# Substitutions in a nanobody against a bacterial acylphosphatase

The starting design is a nanobody modelled with all three CDR loops against a bacterial acylphosphatase, covering a helix and a neighbouring strand. All structures here, and all judgments of stronger, weaker or unchanged binding, come from computation rather than measurement.

Target: MLALRFTIQGRVQGVGFRYFVLHHARQLGVKGFVKNLPDGSVLVEAVGNEESVYSLMDLCRQGPPRARITGFLVNDALYTDYEDFIIK

Starting nanobody: QVQLVESGGGSVQAGGSLRLSCAASGSISSFYYMGWFRQAPGKEREGVAALSVHSGYTYYADSVKGRFTVSLDNAKNTVYLQMNSLKPEDTALYYCAALSGYNVEILEASSVDYWGQGTQVTVSA

Predicted structure:
């Protein structure tokens, strides 16, 4: 099990990013959340098996077609027992 | 203590193909990304292709998309770069690279923790 938090900076809000993350997280069986932050970034918290969490991380580095990513920060997260992956 | 040894460089005519190999000493599981950079005379090193060791996702510079393929053989601790449809502008010293963290910009030389010594690729018109 792995728990990571991604902070994604750039033109990343209003471009379908949160739905992109939700779709892929559910396909991968990853739990957690995605939300827009007030500073214009997107925050993802991902909990799941290691291969799935790393896959979601690499998908988020690409983002949806309309995104323009200028920064990508990864930190450890707490092992929270999420039931699903949601948009907050 | 990590060593990366490139091989497979050489001279080909435009339109030809080459396959570069990079053998890593020890286990590659401690790296998050491995890949290839190149440096033409008088230019800075630029990222060519990389892959995520753990997820298998690949990254390519726009100039090589559709022509180059990066791959990994876990059993041999070896990363490959298959270069097809080679052009004179692909002429460069090619370096194997390994990144030990994921708080990095993929295909940026400043993100690389370990470099190989390089193998020359020369593409004539």
């Amino acid at each position: 099990m792995l728990a990571l938090r991604f902070t994604i900076q750039g033109r990343v809000q209003g471009v379908g990013f949160r739905y992109f993350v939700l779709h892929h997280a559910r396909q991968l069986g990853v739990k957690g959340f995605v939300k827009n932050l007030p500073d214009g970034s997107v925050l993802v918290e991902a909990v799941g098996n290691e291969e799935s969490v790393y896959s979601l991380m690499d998908l988020c580095r690409q983002g949806p077609p309309r995104a323009r990513i200028t920064g990508f920060l990864v930190n450890d997260a707490l092992y929270t027992d999420y039931e699903d992956f949601i948009i907050k | 203590q990590v060593q990366l040894v490139e091989s497979g460089g050489g001279s080909v005519q435009a339109g030809g193909s080459l396959r570069l190999s990079c053998a890593a000493s020890g286990s590659i599981s401690s790296f998050y990304y491995m890949g290839w950079f190149r440096q033409a005379p008088g230019k800075e090193r630029e990222g060519v292709a990389a892959l995520s060791v753990h997820s298998g996702y690949t990254y390519y510079a726009d100039s090589v998309k559709g022509r180059f393929t990066v791959s990994l053989d876990n059993a041999k601790n070896t990363v490959y770069l298959q270069m097809n449809s080679l052009k004179p502008e692909d002429t460069a010293l090619y370096y194997c690279a390994a990144l030990s963290g994921y708080n990095v910009e993929i295909l940026e030389a400043s993100s690389v923790d370990y470099w190989g010594q390089g193998t020359q690729v020369t593409v004539s018109a």

Numbering is sequential along each chain. On the helix, target Asp58 accepts hydrogen bonds from binder Tyr33, Ser52, Ser55 and Tyr59, while target Arg61 donates them to binder Tyr33 and the CDR3 backbone. Binder Asn103 reaches the strand at target Val74. Each trial modifies the running best, initially this design.

## Trial 1: Y32H, S55D, Y59R

Binder Tyr32 rests on target Tyr54, while binder Ser55 and Tyr59 hydrogen-bond to target Asp58. Computed binding goes down sharply, leaving no reliable pose. The new aspartate may repel target Asp58, and the arginine target Arg61.

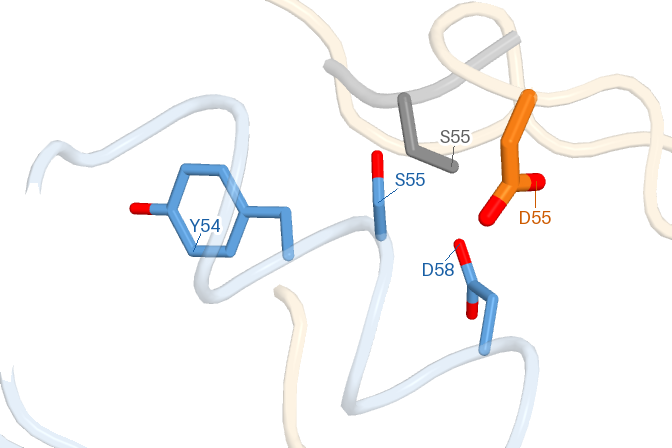
S55D near target Tyr54, Ser55 and Asp58, with the old side chain gray, the new one orange and target residues blue. In every panel, a dashed line is a polar contact in that particular model; the text goes by what most predictions agree on, which may be fewer bonds.

## Trial 2: Y57P, Y102D, V104A

Binder Tyr57 covers target Asp58 and Leu59, and binder Tyr102 lies against target Tyr54, Met57 and Val74. The backbones of binder Tyr102 and Val104 hydrogen-bond to target Arg61. Predicted affinity falls steeply. The placement becomes uncertain, plausibly because two packing rings are gone.

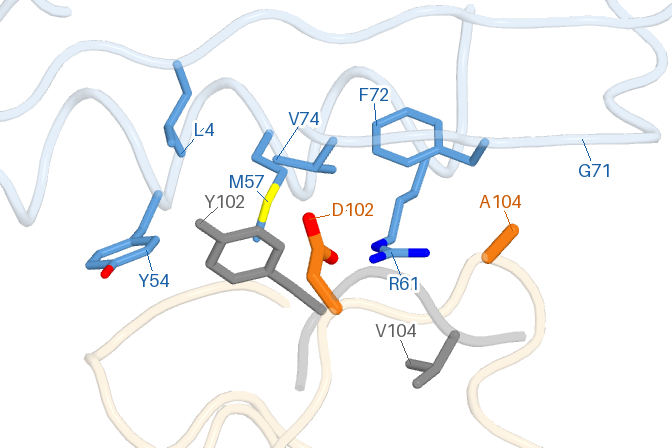
Y102D and V104A, overlaid on the earlier pose, near target Met57, Arg61 and Val74.

## Trial 3: Y32F, Y33R, N103S

Binder Tyr32 contacts target Tyr54, binder Tyr33 bridges target Asp58 and Arg61, and binder Asn103 hydrogen-bonds to the target Val74 backbone. The set is computed to be very unfavorable, without a dependable pose. Arginine cannot mimic a hydroxyl that both donates and accepts hydrogen bonds, which may contribute.

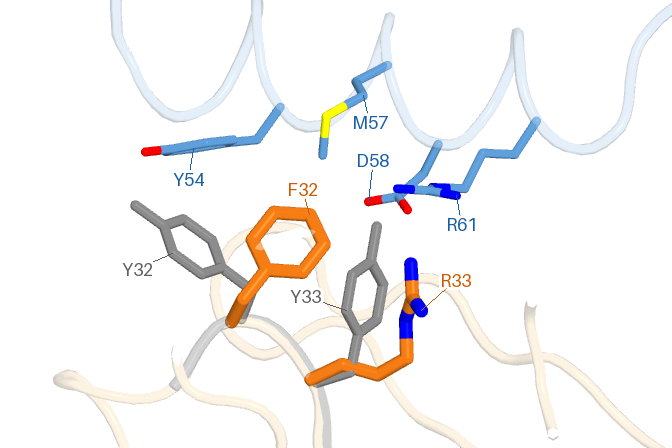
Y32F and Y33R, overlaid on the earlier pose, near target Tyr54, Asp58 and Arg61.

## Trial 4: S52Y, S55E, Y57W

Both binder serines hydrogen-bond to target Asp58, which binder Tyr57 covers. The substitutions are predicted to impair binding greatly. No clear arrangement emerges; three larger side chains, one acidic, probably crowd the aspartate.

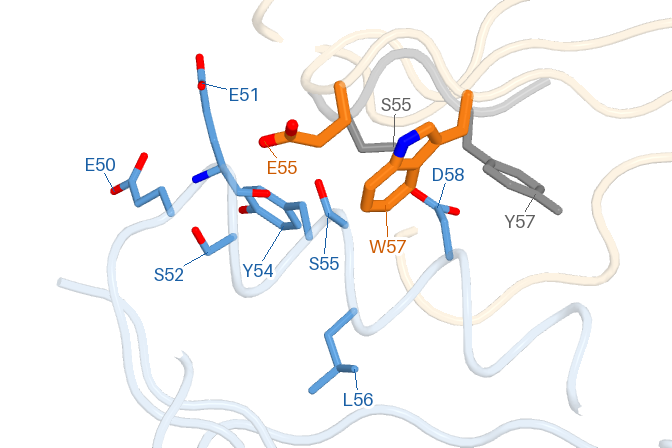
Y57W and S55E, overlaid on the earlier pose, near target Tyr54, Ser55 and Asp58.

## Trial 5: Y32N, H54R, Y57F

Binder Tyr32 and His54 flank target Tyr54, while binder Tyr57 touches target Asp58 and Leu59. Computed binding goes up, and this becomes the running best.

Binder Asn32 makes no lasting contact, Arg54 stays against target Tyr54, and binder Phe57 meets target Asp58 and Gln62. Arginine can stack on aromatic rings and may suit this acidic helix, but no single substitution can be credited.

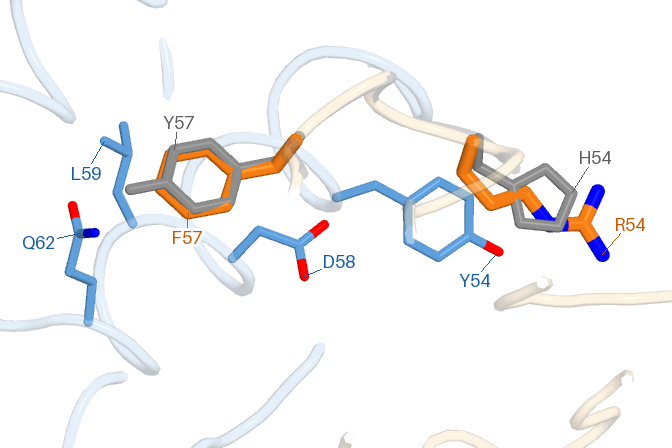
Y57F and H54R near target Tyr54, Asp58, Leu59 and Gln62.

## Trial 6: S55T, V104L, E105F

Binder Ser55 hydrogen-bonds to target Asp58, the binder Val104 backbone holds target Arg61, and binder Glu105 has no regular partner. Predicted affinity drops sharply. With the pose unresolved, contacts offer no explanation.

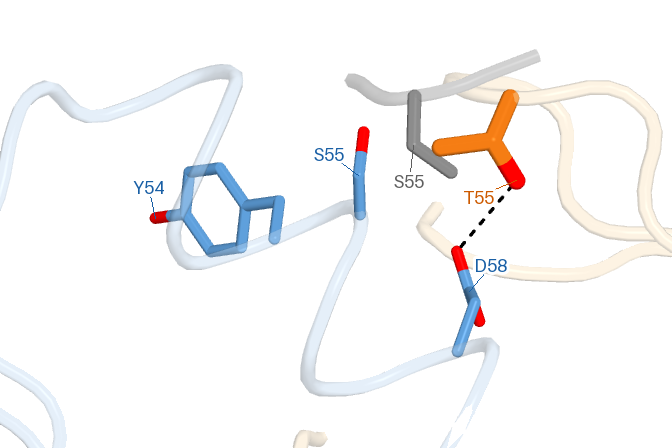
S55T near target Tyr54, Ser55 and Asp58.

## Trial 7: S55T, Y59W, E105F

Two of those substitutions now accompany a replacement of binder Tyr59, which hydrogen-bonds to target Asp58 and leans on Arg61. Computed binding is about unchanged, so the running best stands.

Binder Thr55 keeps its hydrogen bond, Trp59 lies across target Asp58 and Arg61, and binder Phe105 reaches target Ile69 and Thr70. Added packing may offset the lost tyrosine hydrogen bond.

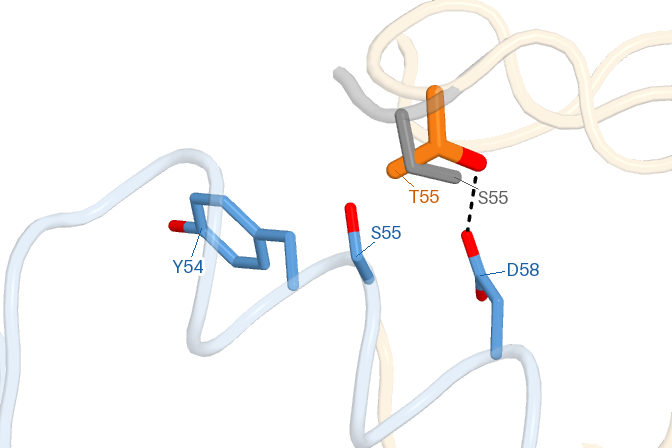
S55T alongside target Tyr54, Ser55 and Asp58.

## Trial 8: Y59W, V104L, E105F

Binder Tyr59 and Val104 both engage target Arg61, while binder Glu105 is free. The combination is computed to be unfavorable and has no trustworthy pose. V104L, present in trials 6 and 8 but not 7, is the likely culprit, perhaps disturbing the loop backbone that holds the arginine.

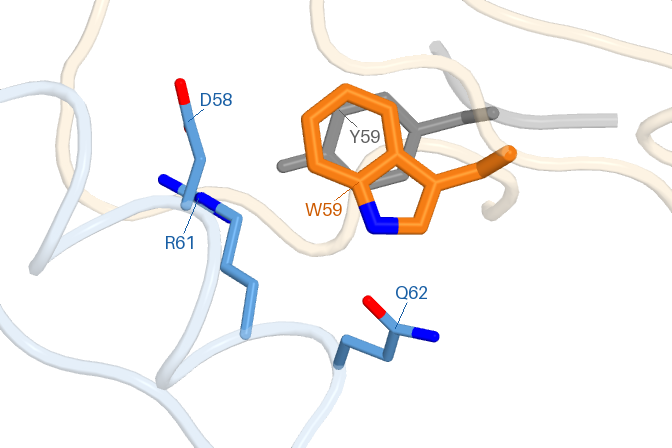
Y59W near target Asp58, Arg61 and Gln62.

## Trial 9: Y33G, Y59V, Y102K

Binder Tyr33 and Tyr59 hydrogen-bond to target Asp58, and binder Tyr102 covers target Met57 and Val74. Computed binding goes far down and the placement is unclear. Removing three rings and offering a charge to a nonpolar patch probably both hurt.

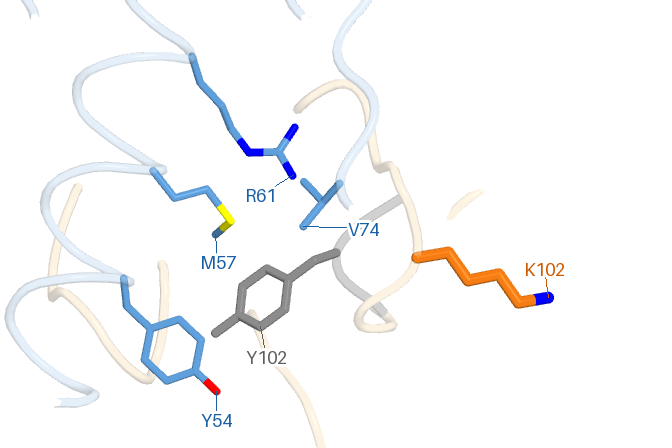
Y102K, overlaid on the earlier pose, near target Tyr54, Met57, Arg61 and Val74.

## Trial 10: Y33N, Y102F, E105L

Binder Tyr33 links target Asp58 and Arg61, binder Tyr102 sits against target Met57, and binder Glu105 lacks a steady contact. Predicted affinity falls heavily, with no settled pose. Asparagine may be too short to reach both charged partners.

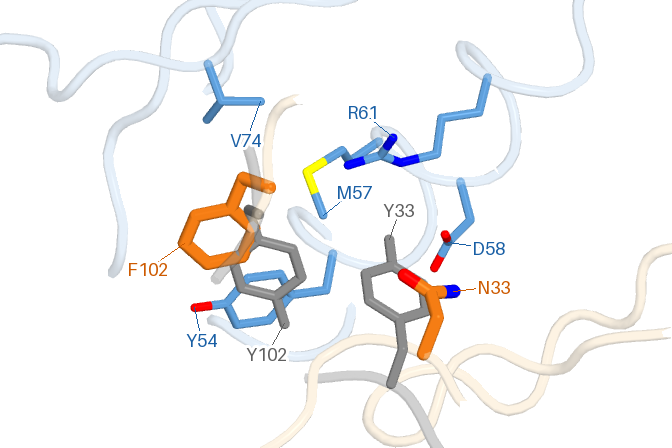
Y102F and Y33N near target Met57, Asp58, Arg61 and Val74.

## Trial 11: N32F, E105F, E108D

None of binder Asn32, Glu105 or Glu108 touches the target consistently. These substitutions are predicted to improve binding and are carried forward.

Binder Phe32 restores a ring against target Tyr54, binder Phe105 settles on target Thr70 and Gly71, and binder Asp108 remains unengaged. The rings probably help by burying surface at opposite edges of the site; glycine, lacking a side chain, lets a ring approach the strand closely.

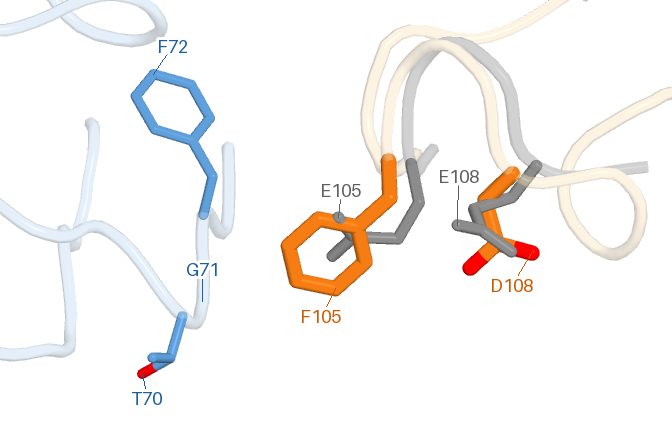
E105F and E108D with target Thr70, Gly71 and Phe72.

## Trial 12: F32Y, Y59N, Y102L

Binder Phe32 and Tyr102 touch target Tyr54, while binder Tyr59 contacts target Asp58 and Arg61. The result is computed to be strongly unfavorable, with the binding mode undetermined. Since the starting design accommodates Tyr32, the two lost rings are likelier causes.

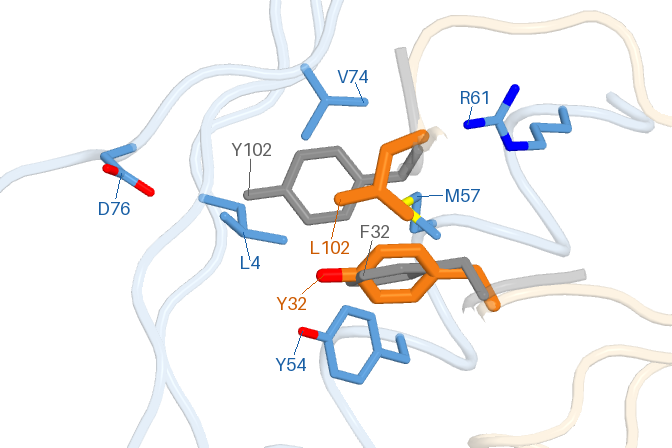
Y102L and F32Y near target Tyr54, Met57 and Val74.

## Trial 13: S55T, Y59N, Y102F

Binder Ser55 and Tyr59 hydrogen-bond to target Asp58; binder Tyr102 spans target Tyr54, Met57 and Val74. Computed binding goes down greatly, and no credible pose remains. Threonine was accommodated in trial 7, pointing toward the shortened residue 59 or the missing hydroxyl at 102.

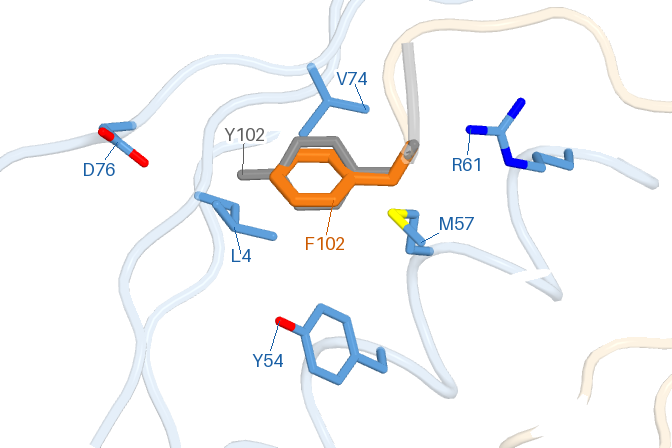
Y102F near target Leu4, Met57, Val74 and Asp76.

## Trial 14: F32V, N103V, F105L

Binder Phe32 contacts target Tyr54, binder Asn103 hydrogen-bonds to the target Val74 backbone, and binder Phe105 covers target Thr70 and Gly71. Predicted affinity falls a long way.

Binder Val32 and Leu105 only graze the target. Binder Val103 gives up the strand, and its backbone bonds to target Arg61, while binder Tyr102 loses that bond and its contact with target Met57. Binder Arg54 gains a salt bridge to target Glu50, apparently too little to compensate for a displaced CDR3.

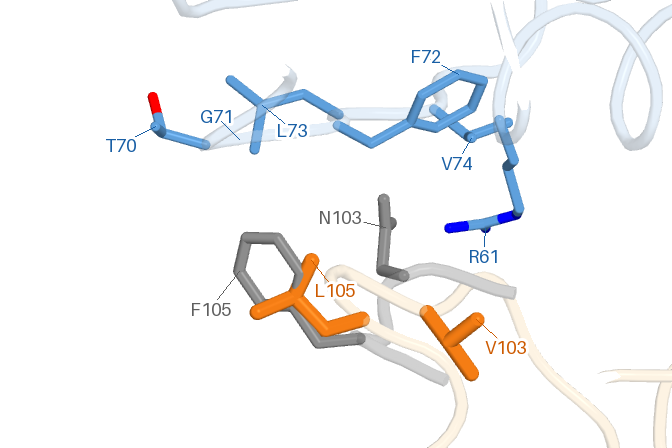
N103V and F105L near target Arg61, Thr70, Gly71 and Val74.

## Trial 15: Y33I, Y102N, I106M

Binder Tyr33, Tyr102 and Ile106 all contact target Arg61. The set is predicted to impair binding severely and cannot be placed reliably. Isoleucine cannot supply the hydrogen bonds of Tyr33, one plausible cause.

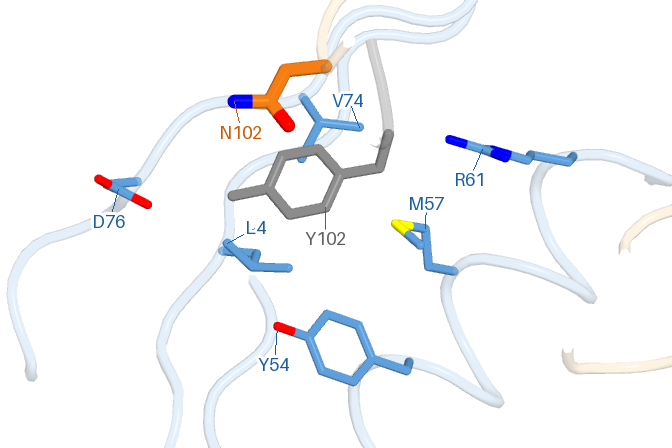
Y102N near target Tyr54, Met57, Arg61 and Val74.

## Trial 16: S55T, F57Y, F105D

Binder Ser55 bonds to target Asp58, binder Phe57 lies along the helix out to target Gln62, and binder Phe105 covers the strand. Computed binding goes down.

Binder Thr55 retains the hydrogen bond, but Tyr57 touches only target Asp58 and Leu59, and binder Asp105 leaves the strand. Reduced packing probably outweighs a new backbone hydrogen bond from binder Thr58 to target Gln62.

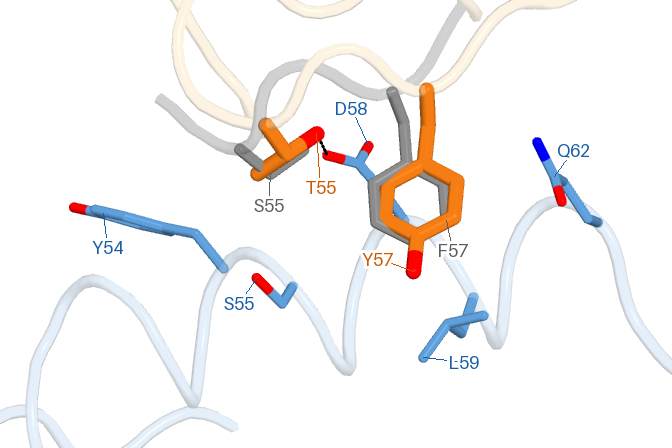
F57Y and S55T near target Ser55, Asp58, Leu59 and Gln62.

## Trial 17: F32Y, S52G, L99A

Binder Phe32 rests on target Tyr54, binder Ser52 hydrogen-bonds to target Asp58, and binder Leu99 has no stable target contact. Predicted affinity falls markedly, leaving the pose in doubt. Glycine removes one of the aspartate's hydroxyl partners, a possible explanation.

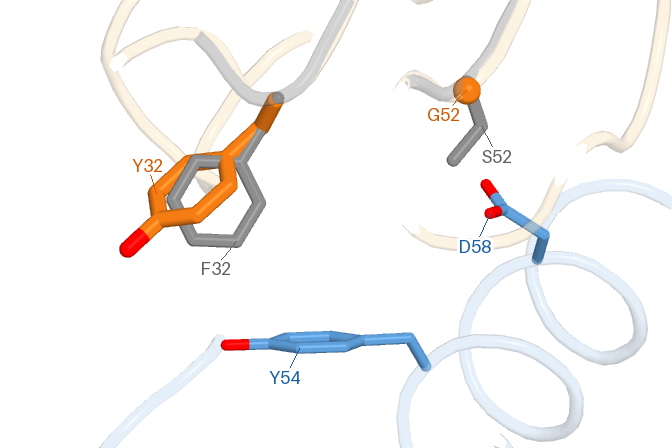
F32Y and S52G near target Tyr54 and Asp58.

## Trial 18: Y33H, S52N, Y102L

Binder Tyr33 and Ser52 donate hydrogen bonds to target Asp58, and binder Tyr102 lies between helix and strand. The combination is computed to be highly unfavorable, without a well-defined pose. Histidine and asparagine can also donate, but perhaps not with the required geometry.

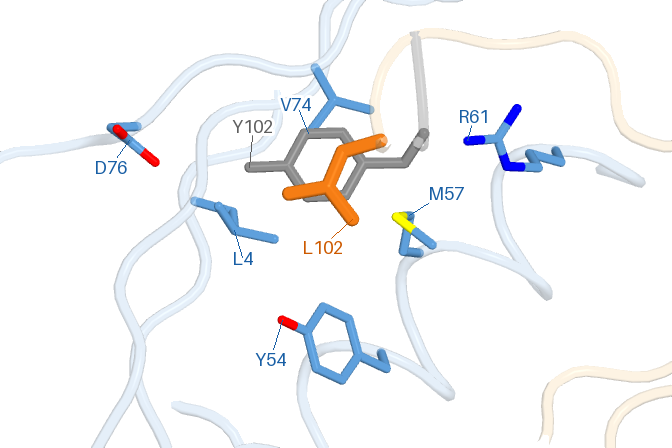
Y102L near target Tyr54, Met57, Arg61 and Val74.

## Trial 19: S55T, Y59W, L99N

Binder Ser55 and Tyr59 hydrogen-bond to target Asp58, while binder Leu99 makes no persistent target contact. Predicted affinity rises greatly, and all three substitutions are kept.

Binder Thr55 preserves its bond and packs against target Tyr54 and Asp58. Binder Trp59 covers target Asp58 and Arg61, and binder Phe105 extends to target Ile69. Binder Asn99 remains unengaged. Because S55T and Y59W appeared in the neutral trial 7, contacts do not fully explain the gain; Asn99 may shape CDR3, or the background may matter.

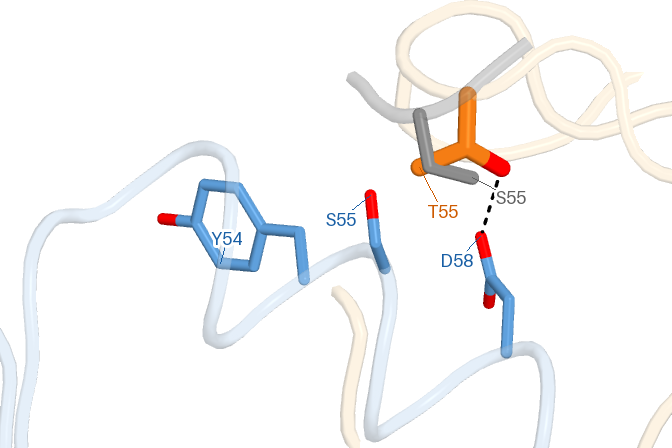
S55T beside target Tyr54, Ser55 and Asp58.

## What this target wants

The best design overall comes from trial 19, with a confidently modelled interface and far stronger predicted binding than the start. It carries Y32F, H54R, S55T, Y57F, Y59W, L99N, E105F and E108D.

Final nanobody: QVQLVESGGGSVQAGGSLRLSCAASGSISSFFYMGWFRQAPGKEREGVAALSVRTGFTWYADSVKGRFTVSLDNAKNTVYLQMNSLKPEDTALYYCAANSGYNVFILDASSVDYWGQGTQVTVSA

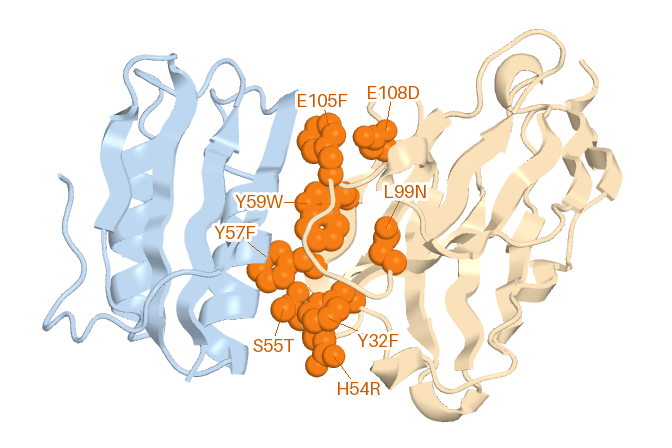
The final complex, with the target pale blue, the binder pale orange and side chains differing from the start as orange spheres.

The predictions favor hydroxyls around target Asp58: binder Tyr33, Ser52, and serine or threonine at 55. Target Arg61 suits the CDR3 backbone at 102 and 104, with Ile106 and a large aromatic at 59 alongside. Binder Tyr102 covers the largely nonpolar patch of target Leu4, Tyr54, Met57 and Val74, while binder Asn103 secures the strand backbone. At the edges, the favored designs put binder Phe32 and Arg54 against target Tyr54, binder Phe57 on the helix, and binder Phe105 over target Ile69 to Gly71.

Although substitutions were always tested in groups, the predictions argue against acids at binder position 55, leucine at 104, nonaromatic residues at 59, and replacing binder Tyr33, Ser52, Tyr102 or Asn103. They favor preserving this core while adding aromatic packing around it.